Q: The target is a protease inhibitor I42 family protein from an Ignavibacteriota bacterium.

Target sequence: MDDQKLIITNDSDGKTFMINQNNYFIVRLVENPTTGFQWELERIHDNILSLEQETFIQPVDEGMGASGFKEYLFYAKSPGKQYIKFKNWRAWEGEESAIDNFHIIIEVIK

Starting nanobody, numbered sequentially: QVQLQESGGGLVQAGGSLRLSCAASGRRFGIKMMGWFRQAPGKEREFVAAVFPLGNSTYNADSVKGRFTISRDNAKNTVSLQMNSLKPEDTAVYYCAAHTRNYNEGRRTNYWGQGTQVTVSS

Modelled complex:
């Protein structure tokens, strides 16, 4: 089955997703970088999943300071279970600056 | 892996302007932020301004908001800081910085330039 349209968003925090091997999926998180806060992906296990692309999508409207979306394109390489964690922070201010966290569990199946 | 080289510092009278530049060389993947920090004698290093390569958003510290403008030239992989309406309290060594992330190794690395002196006389 074609699984390329799976988009996981902020409302899926803490959930588990089963993904067939060799499929792609997207994690899309709300972000307003004009505040200095950015999502940062924590370490992933690269024998199960690989991060293929990271992009930022600005809405087409006129909003100075408007929120947009940070997108992470993942590839399911091999069967296994992977915890994926993100934090929304100002990296130069350190861990105490984190304003949000997001995590999911991806189970890659044959 | 990232090397940063600042230029454009100097002596200027209060009310004047300077433009700092920072050229980044080496690794290009994984840069999450480029920006400027400064350190005045006897003070801790403080954040001045940042640009985030994805989306080219910028963020300025309150103390320089409206006076300093950070910009990035993607083609040349350079970051500039236009400093207008300079005040004596802007006197400091200005450092270019880059924050990088390697997700496979779980590594975050901050790179710093050698610094460029800005002196604002009254």
């Amino acid at each position: 089955m074609d699984d390329q349209k799976l988009i996981i968003t902020n409302d899926s925090d803490g959930k588990t997703f089963m993904i067939n091997q060799n499929n792609y999926f997207i994690v899309r998180l709300v972000e307003n970088p004009t505040t200095g806060f950015q999502w940062e992906l924590e370490r992933i296990h690269d024998n199960i999943l690989s991060l293929e692309q990271e992009t930022f999508i600005q809405p087409v409207d006129e909003g100075m300071g408007a929120s947009g979306f940070k997108e992470y394109l993942f590839y399911a390489k091999s069967p296994g279970k992977q915890y994926i964690k993100f934090k929304n922070w100002r990296a130069w201010e350190g861990e105490e600056s984190a304003i949000d966290n997001f995590h999911i569990i991806i189970e890659v199946i044959k | 892996q990232v090397q940063l080289q600042e230029s454009g510092g100097g002596l200027v009278q209060a009310g004047g302007s300077l433009r700092l530049s920072c050229a980044a060389s080496g690794r290009r993947f994984g840069i999450k932020m480029m920006g400027w920090f400064r350190q005045a004698p006897g003070k801790e290093r403080e954040f001045v301004a940042a640009v985030f390569p994805l989306g080219n958003s910028t963020y300025n510290a309150d103390s320089v908001k409206g006076r300093f403008t950070i910009s990035r030239d993607n083609a040349k992989n350079t970051v500039s800081l236009q400093m207008n309406s300079l005040k004596p309290e802007d006197t400091a060594v200005y450092y270019c910085a880059a924050h990088t992330r390697n997700y496979n190794e779980g590594r975050r690395t901050n790179y710093w330039g050698q610094g460029t002196q800005v002196t604002v006389s009254s």

A: All structures and outcomes here are predicted by a model, not measured in experiments.

Q: What does L54K, in the binder's CDR2, do?

A: Predicted affinity is far lower. Leu54 rests against the target's Glu54 and Lys70, whereas the variant has no reliable pose. Lysine might pair with the glutamate, but it probably suffers from the positive charge of Lys70 and the loss of leucine's nonpolar packing.

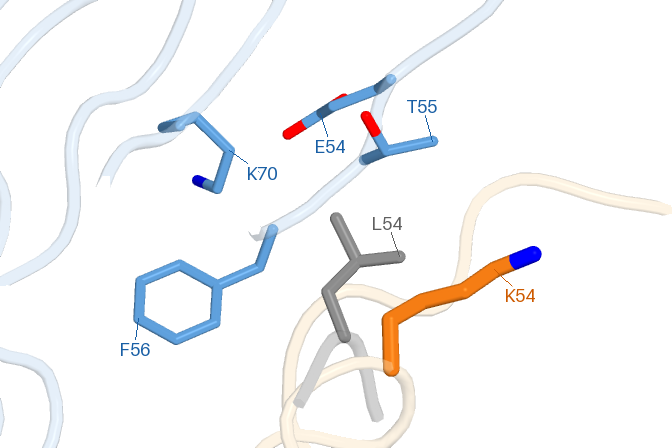
L54K overlaid on the earlier pose near target Glu54 and Lys70, with the old side chain gray, the new one orange and target residues blue. Dashes in these pictures mark polar contacts in a single prediction; the discussion ignores those that don't recur across predictions.

Q: How does F52S, also in CDR2, fare?

A: It is expected to reduce affinity sharply. The binder's Phe52 lies against the target's Gly36, Gln38 and Trp92, and with serine the model cannot place the binder confidently. A small polar side chain presumably leaves that broad surface uncovered.

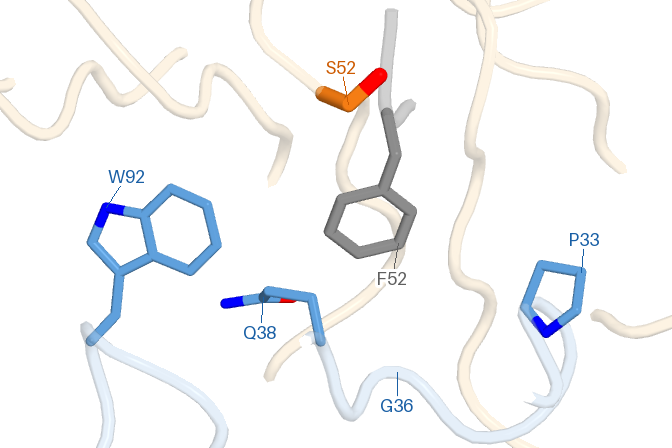
F52S beside target Gly36, Gln38 and Trp92.

Q: What about N104P, in CDR3?

A: This edit is expected to enhance affinity, and it gives a new running best. Asn104 hydrogen-bonds through its backbone to the target's Arg43 and touches Asp46. Pro104 keeps the Asp46 contact, packs against the target's Ile44 and makes a backbone-to-backbone hydrogen bond with it. The binder's Tyr103 also trades a hydrogen bond to the target's Glu54 for one to the Leu41 backbone. Proline restricts backbone motion, so it may hold the loop in a suitable shape.

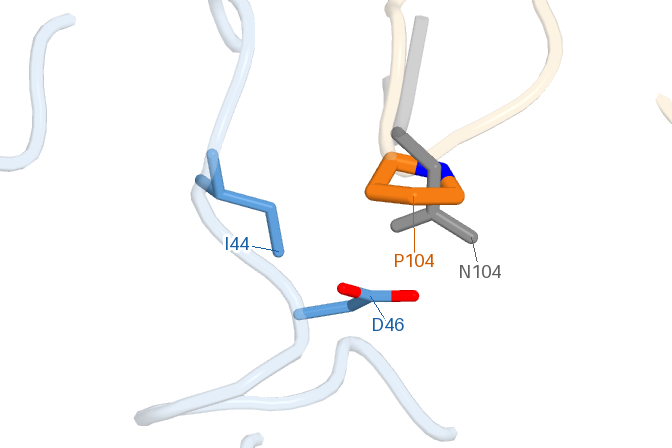
N104P beside target Ile44 and Asp46.

Q: With Pro104 in place, what comes of F52L+R101H+Y103V+E105W?

A: The variant is far inferior by the score, and its pose is uncertain. Besides replacing Phe52, it changes CDR3 residues that hold the target: Arg101 forms a salt bridge with Glu40, both Arg101 and Tyr103 hydrogen-bond to the Leu41 backbone, and Tyr103 packs against Leu41 and Leu51. The binder's Glu105 only grazes the target's Arg43. Shorter side chains at 101 and 103 may fall short of their partners, but no single edit can be blamed.

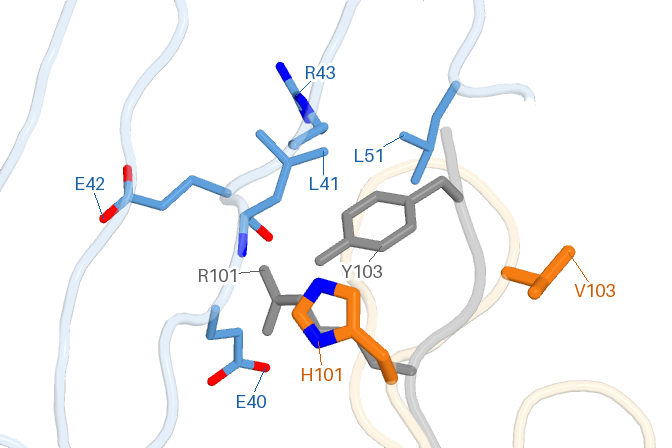
R101H and Y103V overlaid on the earlier pose near target Glu40, Leu41 and Leu51.

Q: And M33Q, in CDR1?

A: Predicted affinity decreases steeply. Met33 packs against the target's Trp92, as do the binder's Phe52, Tyr59 and framework residues Phe37 and Phe47. With glutamine, no convincing pose emerges. Its amide is probably too polar for this largely hydrophobic cradle.

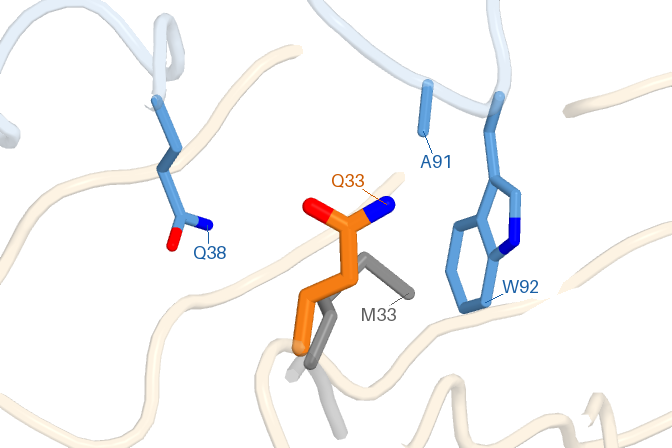
M33Q beside target Ala91 and Trp92.

Q: What happens with S57L, in CDR2?

A: It is expected to hurt badly. Ser57 touches the target's Pro33, and leucine reaches both Pro33 and Phe56, but the binder's Phe52 loses contact with the target's Gly36. The added bulk may push CDR2 out of position, so an extra hydrophobic contact need not be a gain.

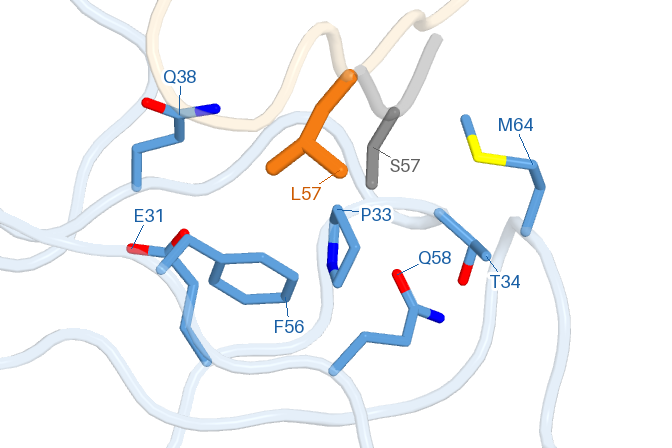
S57L beside target Pro33 and Phe56.

Q: How does K32H+L54W+P104Y+E105W compare with the running best?

A: Predicted affinity is much lower, and the binder shifts on the target. In CDR1, Lys32's salt bridge with the target's Glu54 gives way to a hydrogen bond from His32 to Gln38. Trp54 keeps the Glu54 contact but loses the target's Thr55 and Lys70. Tyr104 hydrogen-bonds to the target's Arg43 and Leu51 in place of Ile44, while Trp105 hardly meets the target.

The binder's Arg101 and Tyr103 now bond to Glu54 and release the target's Leu41 backbone, and Phe52 leaves Gly36. The new contacts apparently cannot replace the old arrangement, though the edits' effects cannot be separated.

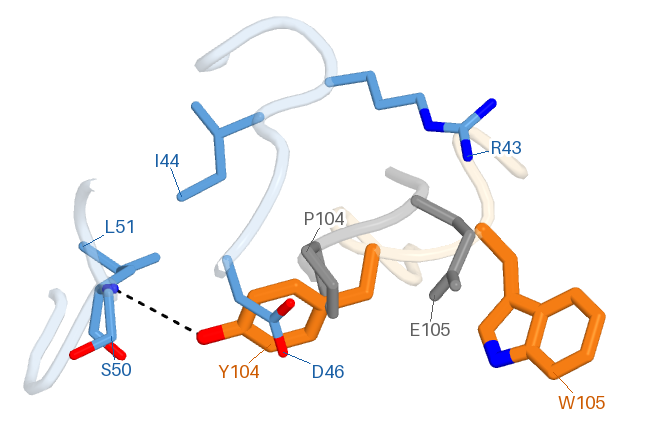
P104Y and E105W near target Arg43, Ile44, Asp46 and Leu51.

Q: What does G55N do in CDR2?

A: It is expected to help, and the variant becomes the running best. Gly55 only brushes the target's Phe56, whereas Asn55 packs against both Phe56 and Pro33. The binder's Leu54 also reaches Phe56, and Ser57 gains a hydrogen bond to the Pro33 backbone. A modest side chain seems to fill spare room without dislodging its neighbours.

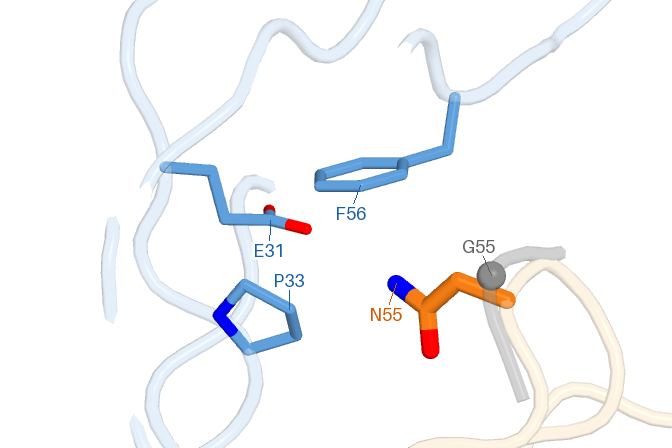
G55N beside target Glu31, Pro33 and Phe56.

Q: Keeping Asn55 and Pro104, what about L54Y?

A: Predicted affinity decreases greatly. Leu54 lies against the target's Glu54, Thr55, Phe56 and Lys70. Tyrosine keeps the last two and hydrogen-bonds to Glu31 and Gln38, but leaves Glu54 and Thr55. The binder's Phe52 loses the target's Gly36, and Ser57 loses its bond to Pro33. The larger ring probably finds its new partners at the expense of the loop's fit.

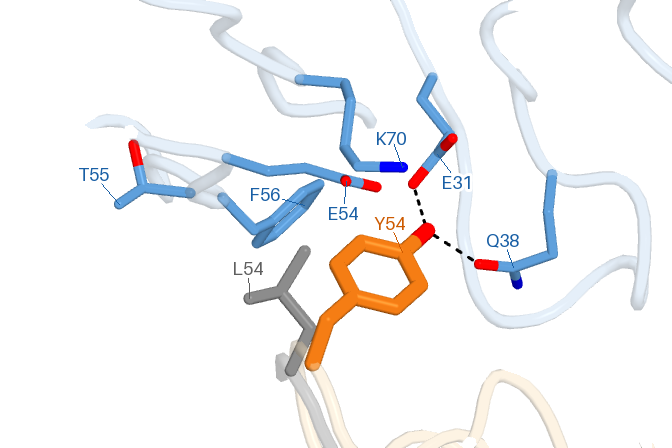
L54Y beside target Glu31, Gln38, Phe56 and Lys70.

Q: How does M33Q fare on this running best?

A: It is expected to reduce affinity. Gln33 touches the target's Trp92 as methionine does, but the surroundings rearrange. The binder's Phe52 and Tyr59 lose Trp92, Ala50 and Ala97 meet it instead, and Tyr59 hydrogen-bonds to the target's Glu93. Exchanging aromatic neighbours for alanines looks like a poor trade, and both backgrounds favor methionine.

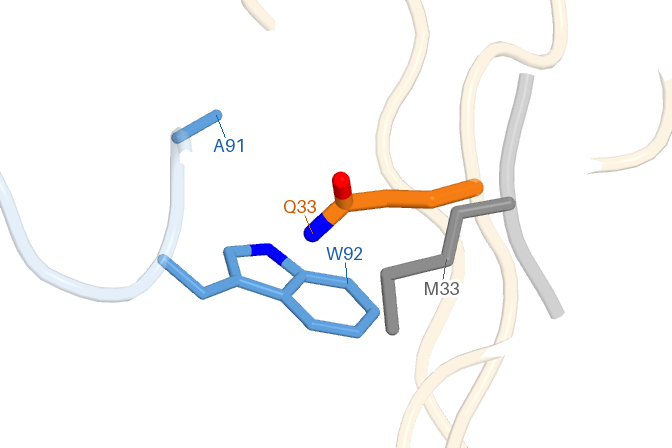
M33Q beside target Ala91 and Trp92.

Q: What is the outcome of F52I?

A: By the score, it is far inferior. Isoleucine retains the target's Gln38 and Trp92 but misses Gly36. Hydrophobicity alone seems insufficient: a flat ring can lie close over a glycine in a way that a branched side chain may not.

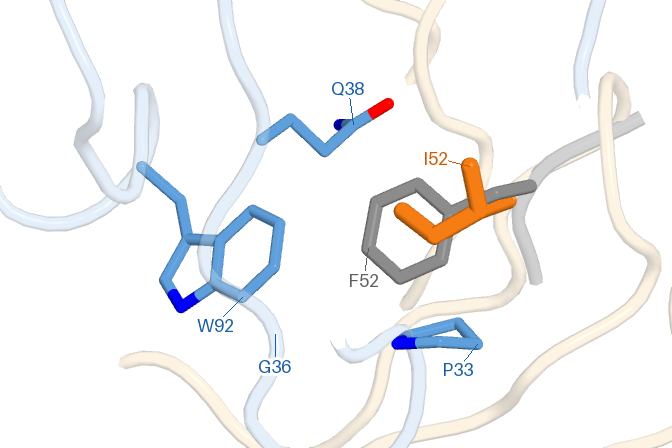
F52I beside target Gly36, Gln38 and Trp92.

Q: And R108K, in CDR3?

A: Predicted affinity is lower. In the running best, Arg108 forms a salt bridge with the target's Glu40. Lysine pairs with the target's Glu95 instead, packs against Trp89 and sits near the positive Lys87. The charge is conserved, so arginine's longer reach and broader hydrogen-bonding group may be what counts.

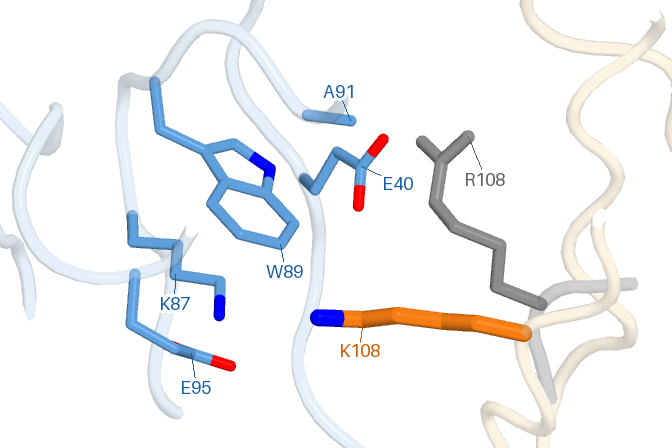
R108K among target Glu40, Lys87, Trp89 and Glu95.

Q: What comes of N55P+R101Q+Y103R+P104V?

A: Together they are expected to hurt. Pro55 preserves the contacts with the target's Pro33 and Phe56. Gln101 keeps the bond to the target's Leu41 backbone but loses the Glu40 salt bridge, although the binder's His99 now hydrogen-bonds to Glu40 and touches Ala91. Arg103 gives up tyrosine's hold on Leu41 and only skims Leu51, while Val104 touches the target's Asp46 instead of Ile44. A looser CDR3 is a plausible cause, but no edit is isolated.

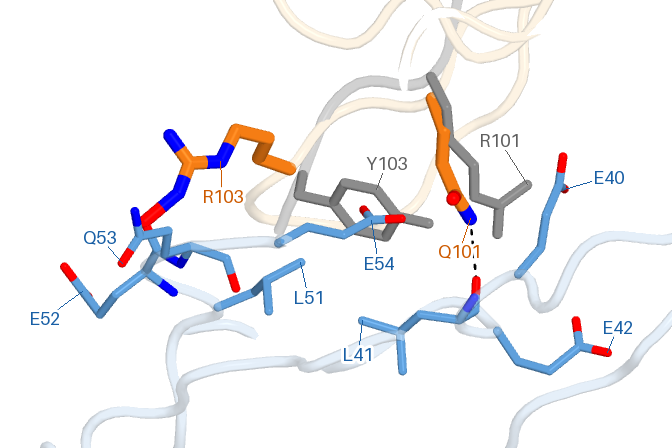
Y103R and R101Q near target Glu40, Leu41 and Leu51.

Q: How about N55H+S57L+Y59G+Y103K?

A: Predicted affinity decreases sharply, and the model settles on no dependable pose. Tyr59, in CDR2, normally covers the target's Thr35, Gly36, Arg90 and Trp92 and hydrogen-bonds to Arg90, which glycine has no side chain to do. The variant also replaces both binder residues touching the target's Pro33, and the tyrosine against Leu41 and Leu51. S57L is unfavorable alone on an earlier design, but its share here is unknown.

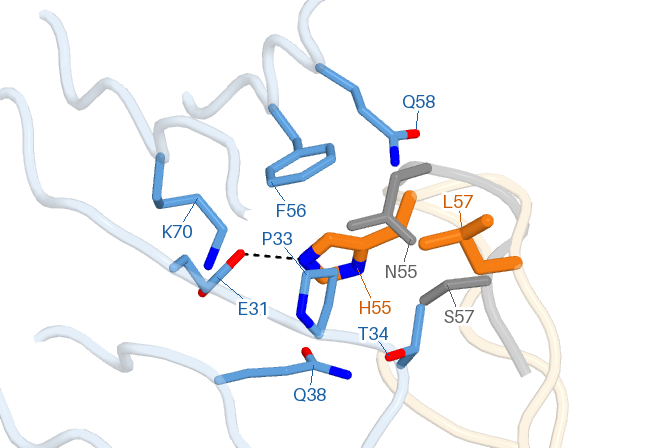
N55H and S57L near target Glu31, Pro33 and Phe56.

Q: What does L54F do?

A: It is expected to reduce affinity by a wide margin. Phenylalanine keeps the target's Phe56 and Lys70 and adds Gln38, but abandons Glu54 and Thr55. The binder's Ser57 and Tyr103 lose their hydrogen bonds to the target's backbone. Since tyrosine fares similarly, the likely trouble is the ring's size and shape.

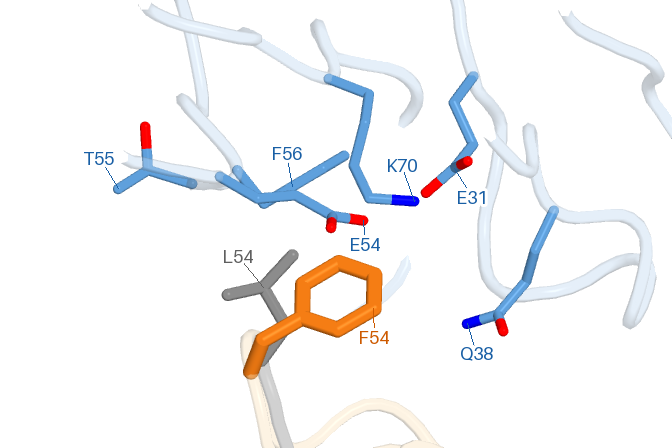
L54F near target Gln38, Glu54, Phe56 and Lys70.

Q: What about S57G+H99L+E105T+R107E?

A: Predicted affinity increases, making this the running best. Gly57 gives up serine's hydrogen bond and only brushes the target's Pro33. In CDR3, Leu99 grazes the target's Ala91 where histidine has no stable contact, Thr105 is as marginal to Arg43 as glutamate is, and position 107 has no lasting partner either way. The binder's Asn55 gains a hydrogen bond to the target's Glu31. Glycine may let CDR2 settle, but the contacts explain little, and the credit belongs to the whole set.

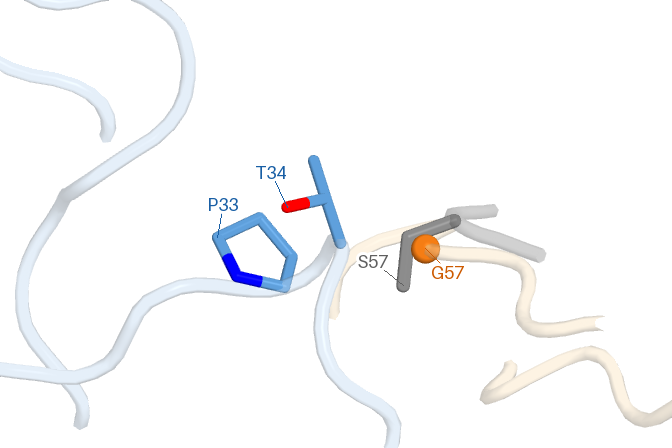
S57G beside target Pro33 and Thr34.

Q: With those edits retained, how does F52Y fare?

A: Predicted affinity is far lower. Tyrosine keeps the target's Gly36 and Gln38 and adds a hydrogen bond to the Gly36 backbone, but it loses Trp92. The binder's Arg108 also moves away from the target's Lys87, easing a like-charge approach without rescuing the outcome. Accommodating the hydroxyl probably draws the ring off the tryptophan.

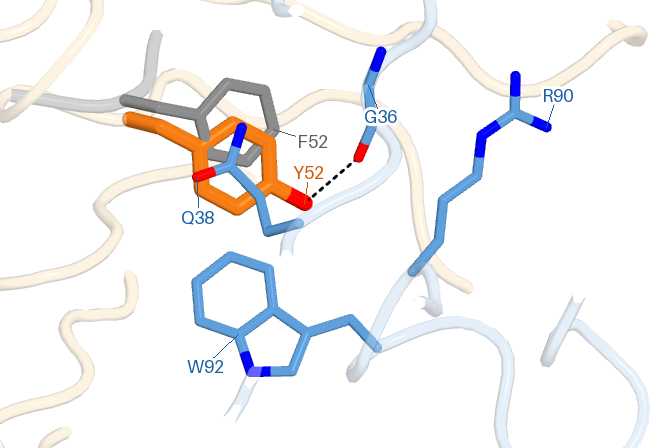
F52Y beside target Gly36, Gln38 and Trp92.

Q: Which design is best overall?

A: The one carrying G55N+S57G+H99L+N104P+E105T+R107E. Its predicted affinity is far higher than that of the start, and its interface is modelled with confidence.

Final sequence: QVQLQESGGGLVQAGGSLRLSCAASGRRFGIKMMGWFRQAPGKEREFVAAVFPLNNGTYNADSVKGRFTISRDNAKNTVSLQMNSLKPEDTAVYYCAALTRNYPTGERTNYWGQGTQVTVSS

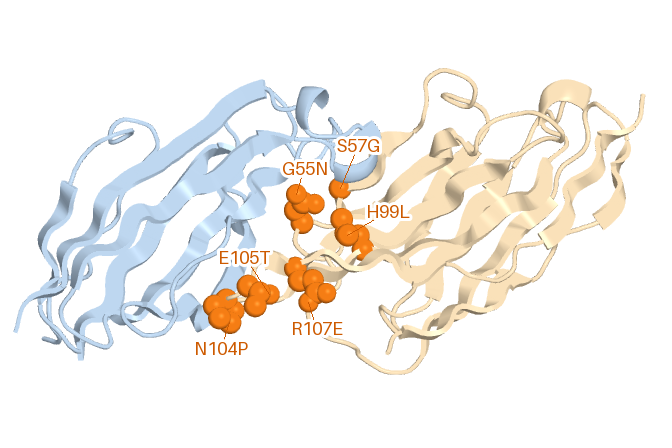
The final complex, with the target pale blue, the binder pale orange and side chains that differ from the start as orange spheres.

Q: What does this target want from a binder?

A: The predictions favor a hydrophobic cradle for the target's Trp92, built from the binder's Met33, Phe37, Phe47, Phe52 and Tyr59. Position 52 is especially selective: among the side chains tried, only phenylalanine covers Gly36, Gln38 and Trp92 together. Nearby, the binder does best with leucine at 54, asparagine at 55 against the target's Pro33 and Phe56, and a small residue at 57.

In CDR3, the favored design sets Arg101 and Arg108 against the target's Glu40, Tyr103 against Leu41 and Leu51, and Pro104 against Ile44. The binder's Lys32 adds a salt bridge to the target's Glu54. Positions 32, 59, 101 and 103 change only in combinations, so their individual needs are less certain.

The predictions argue against a polar amide at binder position 33, replacing Phe52, lysine or aromatic rings at 54, leucine at 57 and lysine at 108. They favor additions that preserve the existing fit over new contacts that displace it.